Scientist: The starting design is a 63-residue minibinder against the nitrate reductase molybdenum cofactor assembly chaperone from an Acidobacteriota bacterium.

The target sequence is: MQTAELYDLLAAVVNYPGEDYARRVARCVEALAGLHPQSAVALGRFRDHIAPLSVEELQERYTRTFDMDPNCALDIGWHLFGENYDRGTFLVRMRQELRRHALAETQELPDHLTHVLAVLGRMAPDKADEFAAACVLPALEKIRAGLAGKDNPYKDVLDALAGLLGSRHNCLPEETLAATGVLPVLNGRELL

The binder starts as: MLTKLEIFRILRKFFKEELFLLSVFINKAKKEGDEESKKLLKKLKEEKEIVKEIRDEVMELFK

How does it sit?

Colleague: Its first helix makes most of the contacts. Binder L5 and F8 lie against target T63 and M68, while R9 and K16 pair with acidic target residues. Binder F20 rests on target L91 and R95, and I26, N27 and K30 gather around target Y85. From the second helix, K48, K52 and R55 reach target E83. Nothing here is measured: structures and outcomes alike are computed.

Scientist: What does V to I at position 24, in the first helix, do?

Colleague: The calculation shows essentially no change. Binder V24 only grazes target V92, and I24 cannot be placed reliably, so there is no telling what its extra carbon touches. The starting design remains the parent, the best so far, on which the next candidate is built.

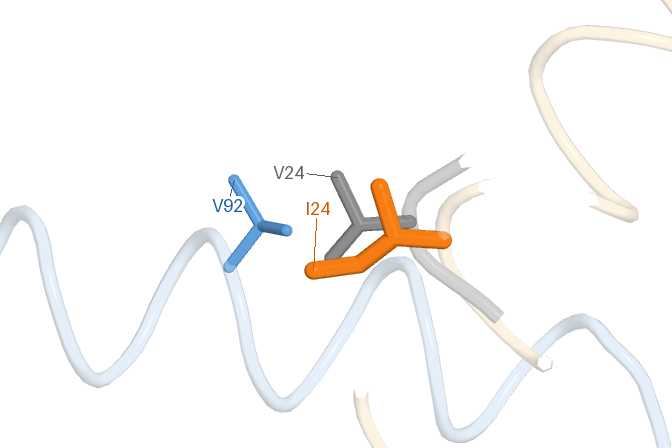
V to I at binder position 24 near target V92, with the old side chain gray, the new one orange and target residues blue. The close-ups each come from a single predicted structure, whose polar contacts are dashed; the discussion ignores those that don't recur across predictions.

Scientist: And K to F at position 48, in the second helix?

Colleague: That is a large predicted gain. Binder K48 donates a hydrogen bond to the backbone of target E83, whereas F48 lies against target Y85. An aromatic ring can probably cover that tyrosine better than a flexible, charged chain. Binder K30 loses its contacts with Y85, but K45 now reaches it, and binder F20 adds target V92. This candidate becomes the parent.

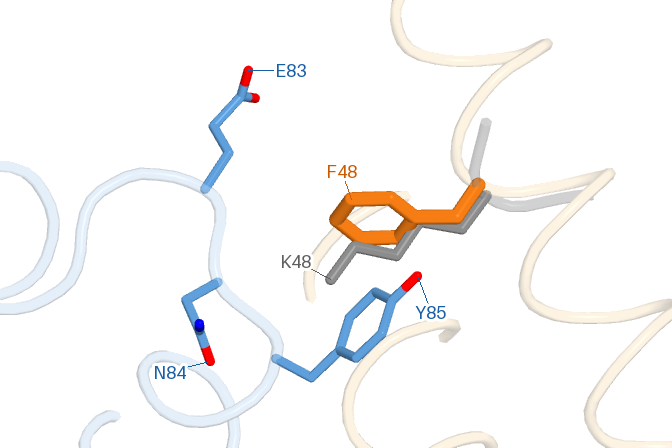
K to F at binder position 48, with target E83, N84 and Y85.

Scientist: What about K to L at position 52, one turn along?

Colleague: It is computed to be unfavorable. Both side chains touch target E83, and binder F48 even adds a contact with target N84. The likely cost is the positive charge, which suits a neighboring glutamate even though the parent shows no salt bridge there. K52 stays.

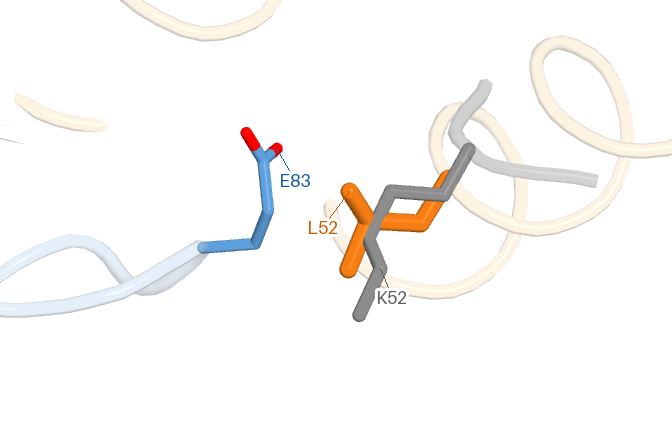
K to L at binder position 52, with target E83.

Scientist: How does R to M at position 55, on the same helix, fare?

Colleague: It is predicted to impair binding severely. Binder R55 forms a salt bridge with target E83, while the uncharged methionine finds no lasting partner. Contacts also shuffle along the first helix, where R12 takes over the pairing with target D75 from K16. The missing bridge to E83 is the simplest explanation, and the parent keeps R55.

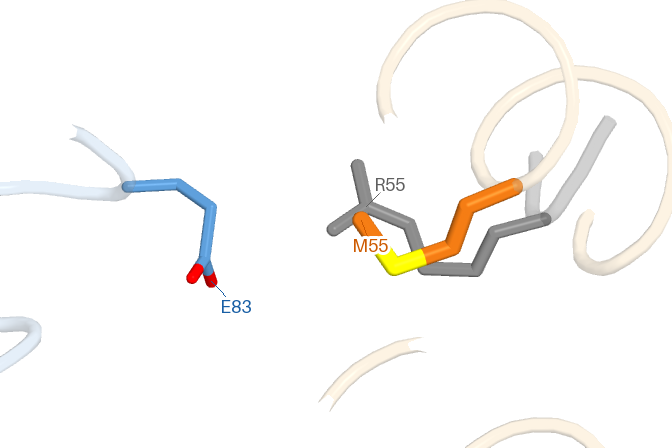
R to M at binder position 55, with target E83.

Scientist: Take R to L at position 12, in the first helix.

Colleague: The calculation favors it. Binder R12 touches target D67 and forms salt bridges with both D67 and E108; leucine keeps only the contact with D67. Meanwhile binder R9 gains target T63 and binder M59 settles against target M68 and P70, though L5 loses target Q59. Since R9 can pair with the same two acids, R12 may be redundant, and a compact, helix-friendly leucine may let this region fit better. The substitution joins F48 in the new parent.

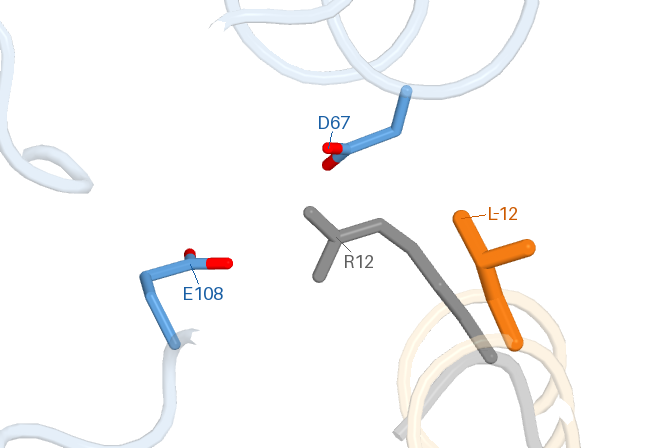
R to L at binder position 12, with target D67 and E108.

Scientist: What happens with D to S at position 34, in the loop?

Colleague: The predicted effect is negligible. Neither side chain holds on to the target, so removing this charge probably matters little. A salt bridge appears elsewhere, between binder K52 and target E83, without a net benefit. The parent is unchanged.

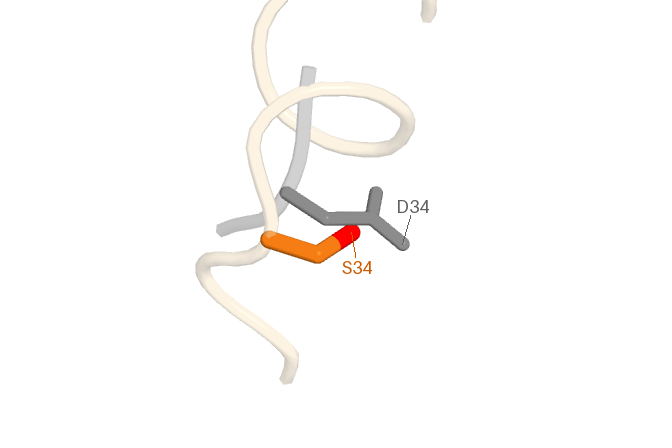
D to S at binder position 34, with no target residue close enough to draw.

Scientist: And K to L at position 13, in the first helix?

Colleague: It is computed to be about neutral. Binder K13 lies against target Q107, and leucine touches both Q107 and E108, so this contact apparently needs no charge. A few contacts appear elsewhere, including the K52 bridge to target E83, while binder R9 loses target T63. The substitution is not kept.

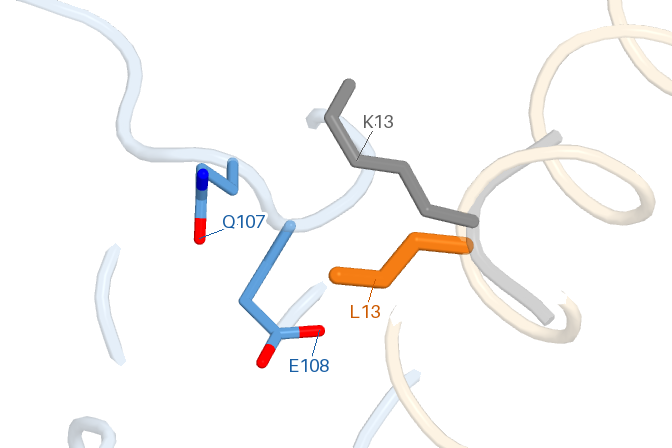
K to L at binder position 13, with target Q107 and E108.

Scientist: What of F to Y at position 62, near the end of the second helix?

Colleague: The calculation has no real preference. Either ring just brushes target M68, and the added hydroxyl finds no partner on the target. F62 remains.

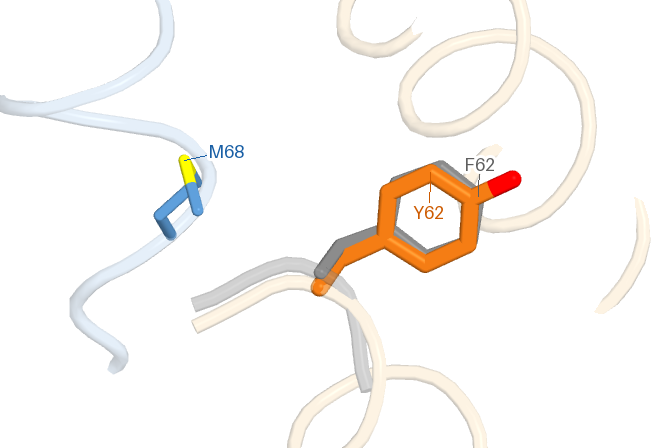
F to Y at binder position 62, with target M68.

Scientist: How about R to K at position 55?

Colleague: That is a predicted loss, though smaller than with methionine. Lysine still forms the salt bridge with target E83, and binder L19 and F48 gain contacts with that glutamate. The contacts alone therefore don't explain the drop. Arginine's longer reach and flat guanidinium group, which can offer a carboxylate two hydrogen bonds, may make the better bridge. R55 stays.

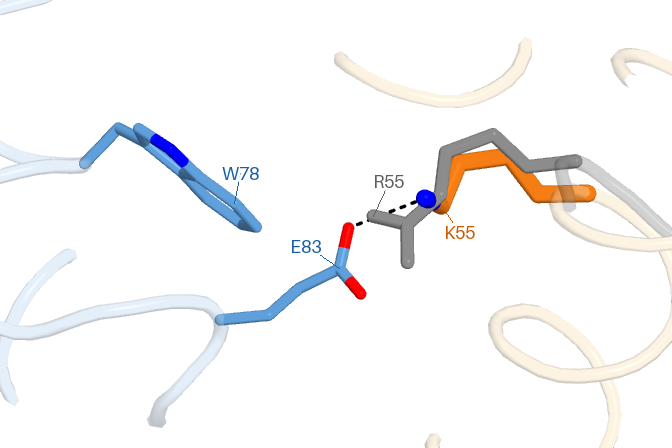
R to K at binder position 55, with target W78 and E83.

Scientist: And R to N at that position?

Colleague: The calculation strongly disfavors it. Asparagine is short and neutral, and it loses hold of target E83. Binder L19 and F48 gain the same contacts as in the lysine candidate, while K13 loses target Q107. Both uncharged replacements fare much worse than arginine, with lysine in between, which suggests that charge matters most and shape adds to it. The parent stands.

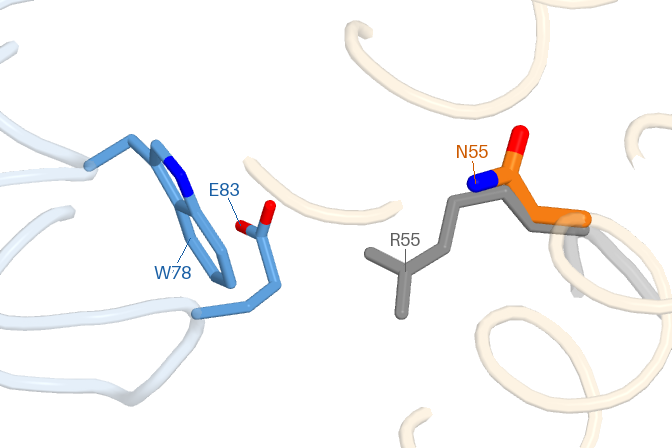
R to N at binder position 55, with target W78 and E83.

Scientist: What does E to K at position 53, in the second helix, do?

Colleague: Predicted binding hardly moves. Neither residue engages the target, although they sit right beside binder K52. Positive charge seems useful only where it faces a partner, so the parent keeps E53.

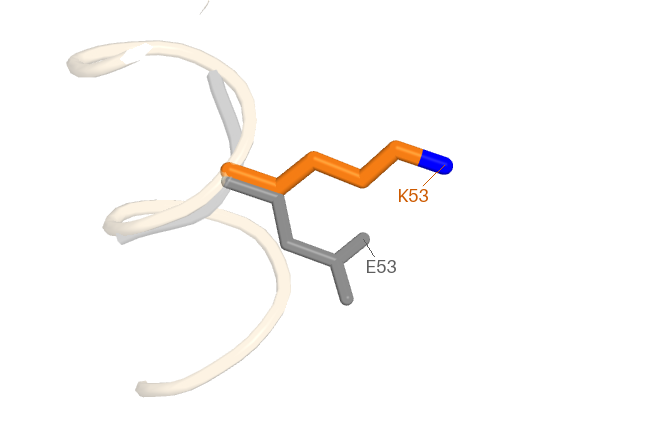
E to K at binder position 53, with no target residue close enough to draw.

Scientist: Consider R to K at position 9, in the first helix.

Colleague: This candidate is computed to be level with the parent. Lysine preserves the arginine's contacts with target Y16 and T63 and its salt bridge with D67, but drops the bridge to E108. Binder M59 also parts from target M68 and P70. Those lost contacts appear dispensable here, and this site tolerates lysine better than position 55 does. R9 is retained.

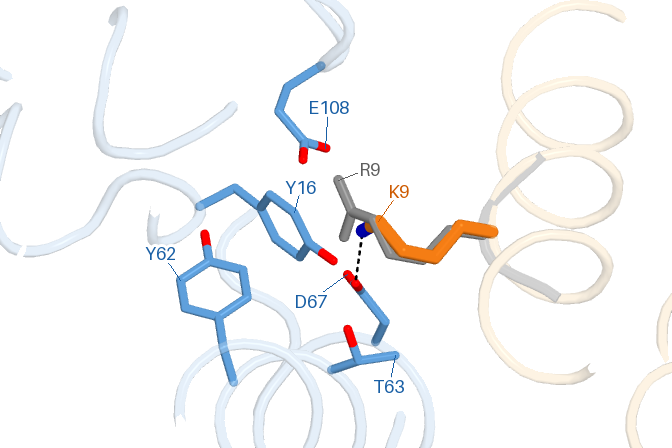
R to K at binder position 9, with target Y16, Y62, T63, D67 and E108.

Scientist: And E to A at position 49, in the second helix?

Colleague: There is no appreciable predicted gain or loss. Binder E49 only skims target Y85, and alanine makes no persistent contact. The glutamate probably contributes little to the interface, and the parent carries on as it is.

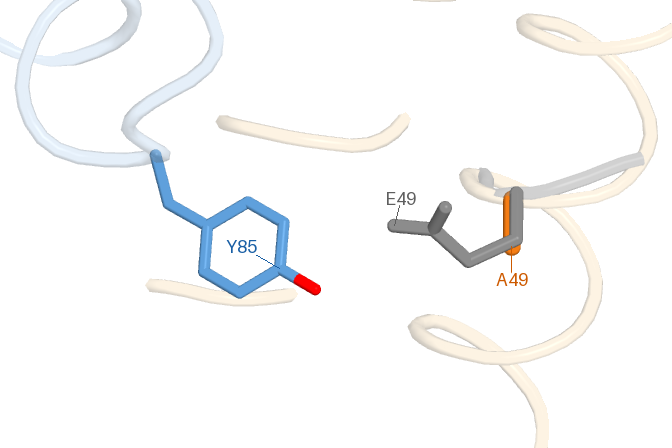
E to A at binder position 49, with target Y85.

Scientist: What comes of F to L at position 20, midway along the first helix?

Colleague: A large predicted loss. Binder F20 nestles among target L91, V92, R95 and P110, and leucine reaches only L91. Binder K13 gains a hydrogen bond to the backbone of target Q107, and V24 touches target G88, but these don't compensate. Both side chains are hydrophobic, so the breadth of the ring is probably what lets it cover this patch. F20 stays.

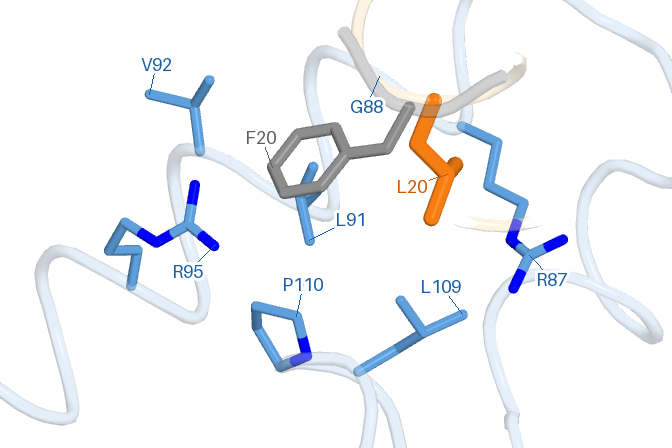
F to L at binder position 20, with target residues including L91, V92, R95 and P110.

Scientist: How does K to W at position 45, in the second helix, turn out?

Colleague: It is predicted to impair binding. Tryptophan lies against target Y85 just as lysine does, and binder K30 returns to that tyrosine, while M59 leaves target M68 and P70. M59 loses the same contacts harmlessly in the K9 candidate, so they give no clear cause. With F48 already beside Y85, another bulky ring may be hard to accommodate. The parent keeps K45.

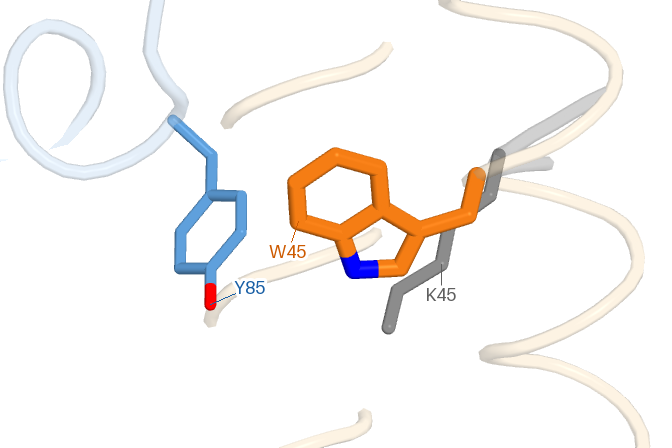
K to W at binder position 45, with target Y85.

Scientist: What about S to Q at position 23, in the first helix?

Colleague: That is disfavored by the calculation. Binder S23 sits against target Y85. Glutamine instead hydrogen bonds to the backbone of target N84 and touches G88, while binder F48 adds target E83. A small residue may fit better beside the tyrosine, and a new hydrogen bond need not repay the cost of taking a long polar side chain out of water. S23 remains.

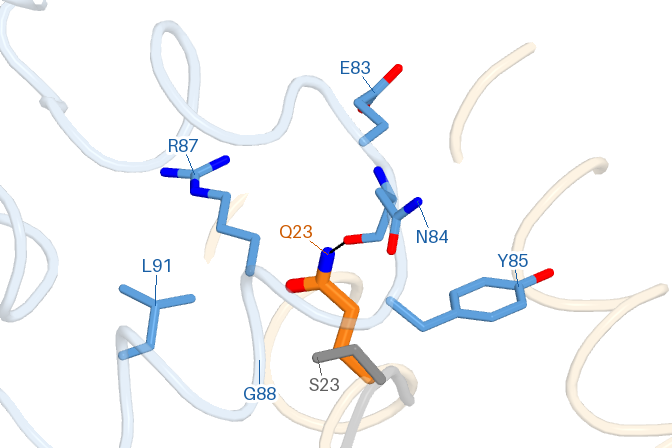
S to Q at binder position 23, with target residues including N84, Y85 and G88.

Scientist: And K to M at position 52?

Colleague: This substitution is computed to be unfavorable. Methionine touches target E83 as lysine does, and binder M59 again loses target M68 and P70. It resembles lysine in shape more than leucine does, yet both fall short, which points to the positive charge as what they lack. The parent is kept.

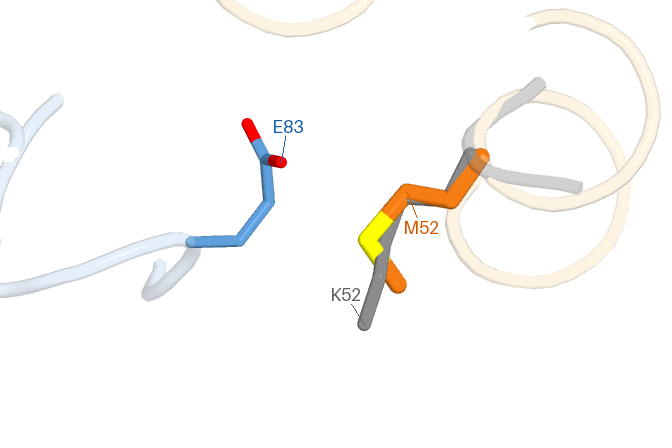
K to M at binder position 52, with target E83.

Scientist: Which design is best overall?

Colleague: The one carrying K to F at position 48 and R to L at position 12. It is a large predicted gain over the start, and its interface is modelled with confidence.

Its sequence is: MLTKLEIFRILLKFFKEELFLLSVFINKAKKEGDEESKKLLKKLKEEFEIVKEIRDEVMELFK

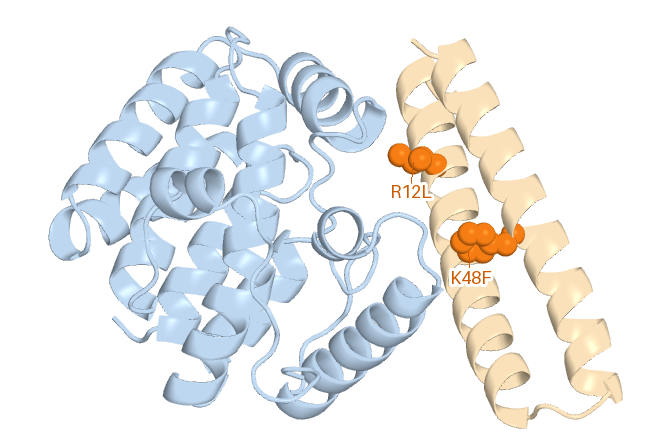
The whole final complex, with the target pale blue, the binder pale orange and the side chains that differ from the start as orange spheres.

Scientist: So what does this target want from a binder?

Colleague: The predictions favor two aromatic anchors: binder F20 across target L91, V92, R95 and P110, and binder F48 against target Y85. Around that tyrosine they prefer a small serine to glutamine at binder position 23, and lysine to tryptophan at 45. Beside target E83 they favor positive charge, with arginine at binder position 55 and lysine at 52. By target D67, leucine does better than arginine at binder position 12, while either arginine or lysine serves at 9. Binder L5, F8, K16, I26 and N27 also line the interface, but their preferences are untested.

The changes to avoid are shrinking F20 to leucine, neutralizing position 52 or 55, and adding bulk at 23 or 45. The substitutions tried at peripheral positions such as 34, 49, 53 and 62 make little computed difference.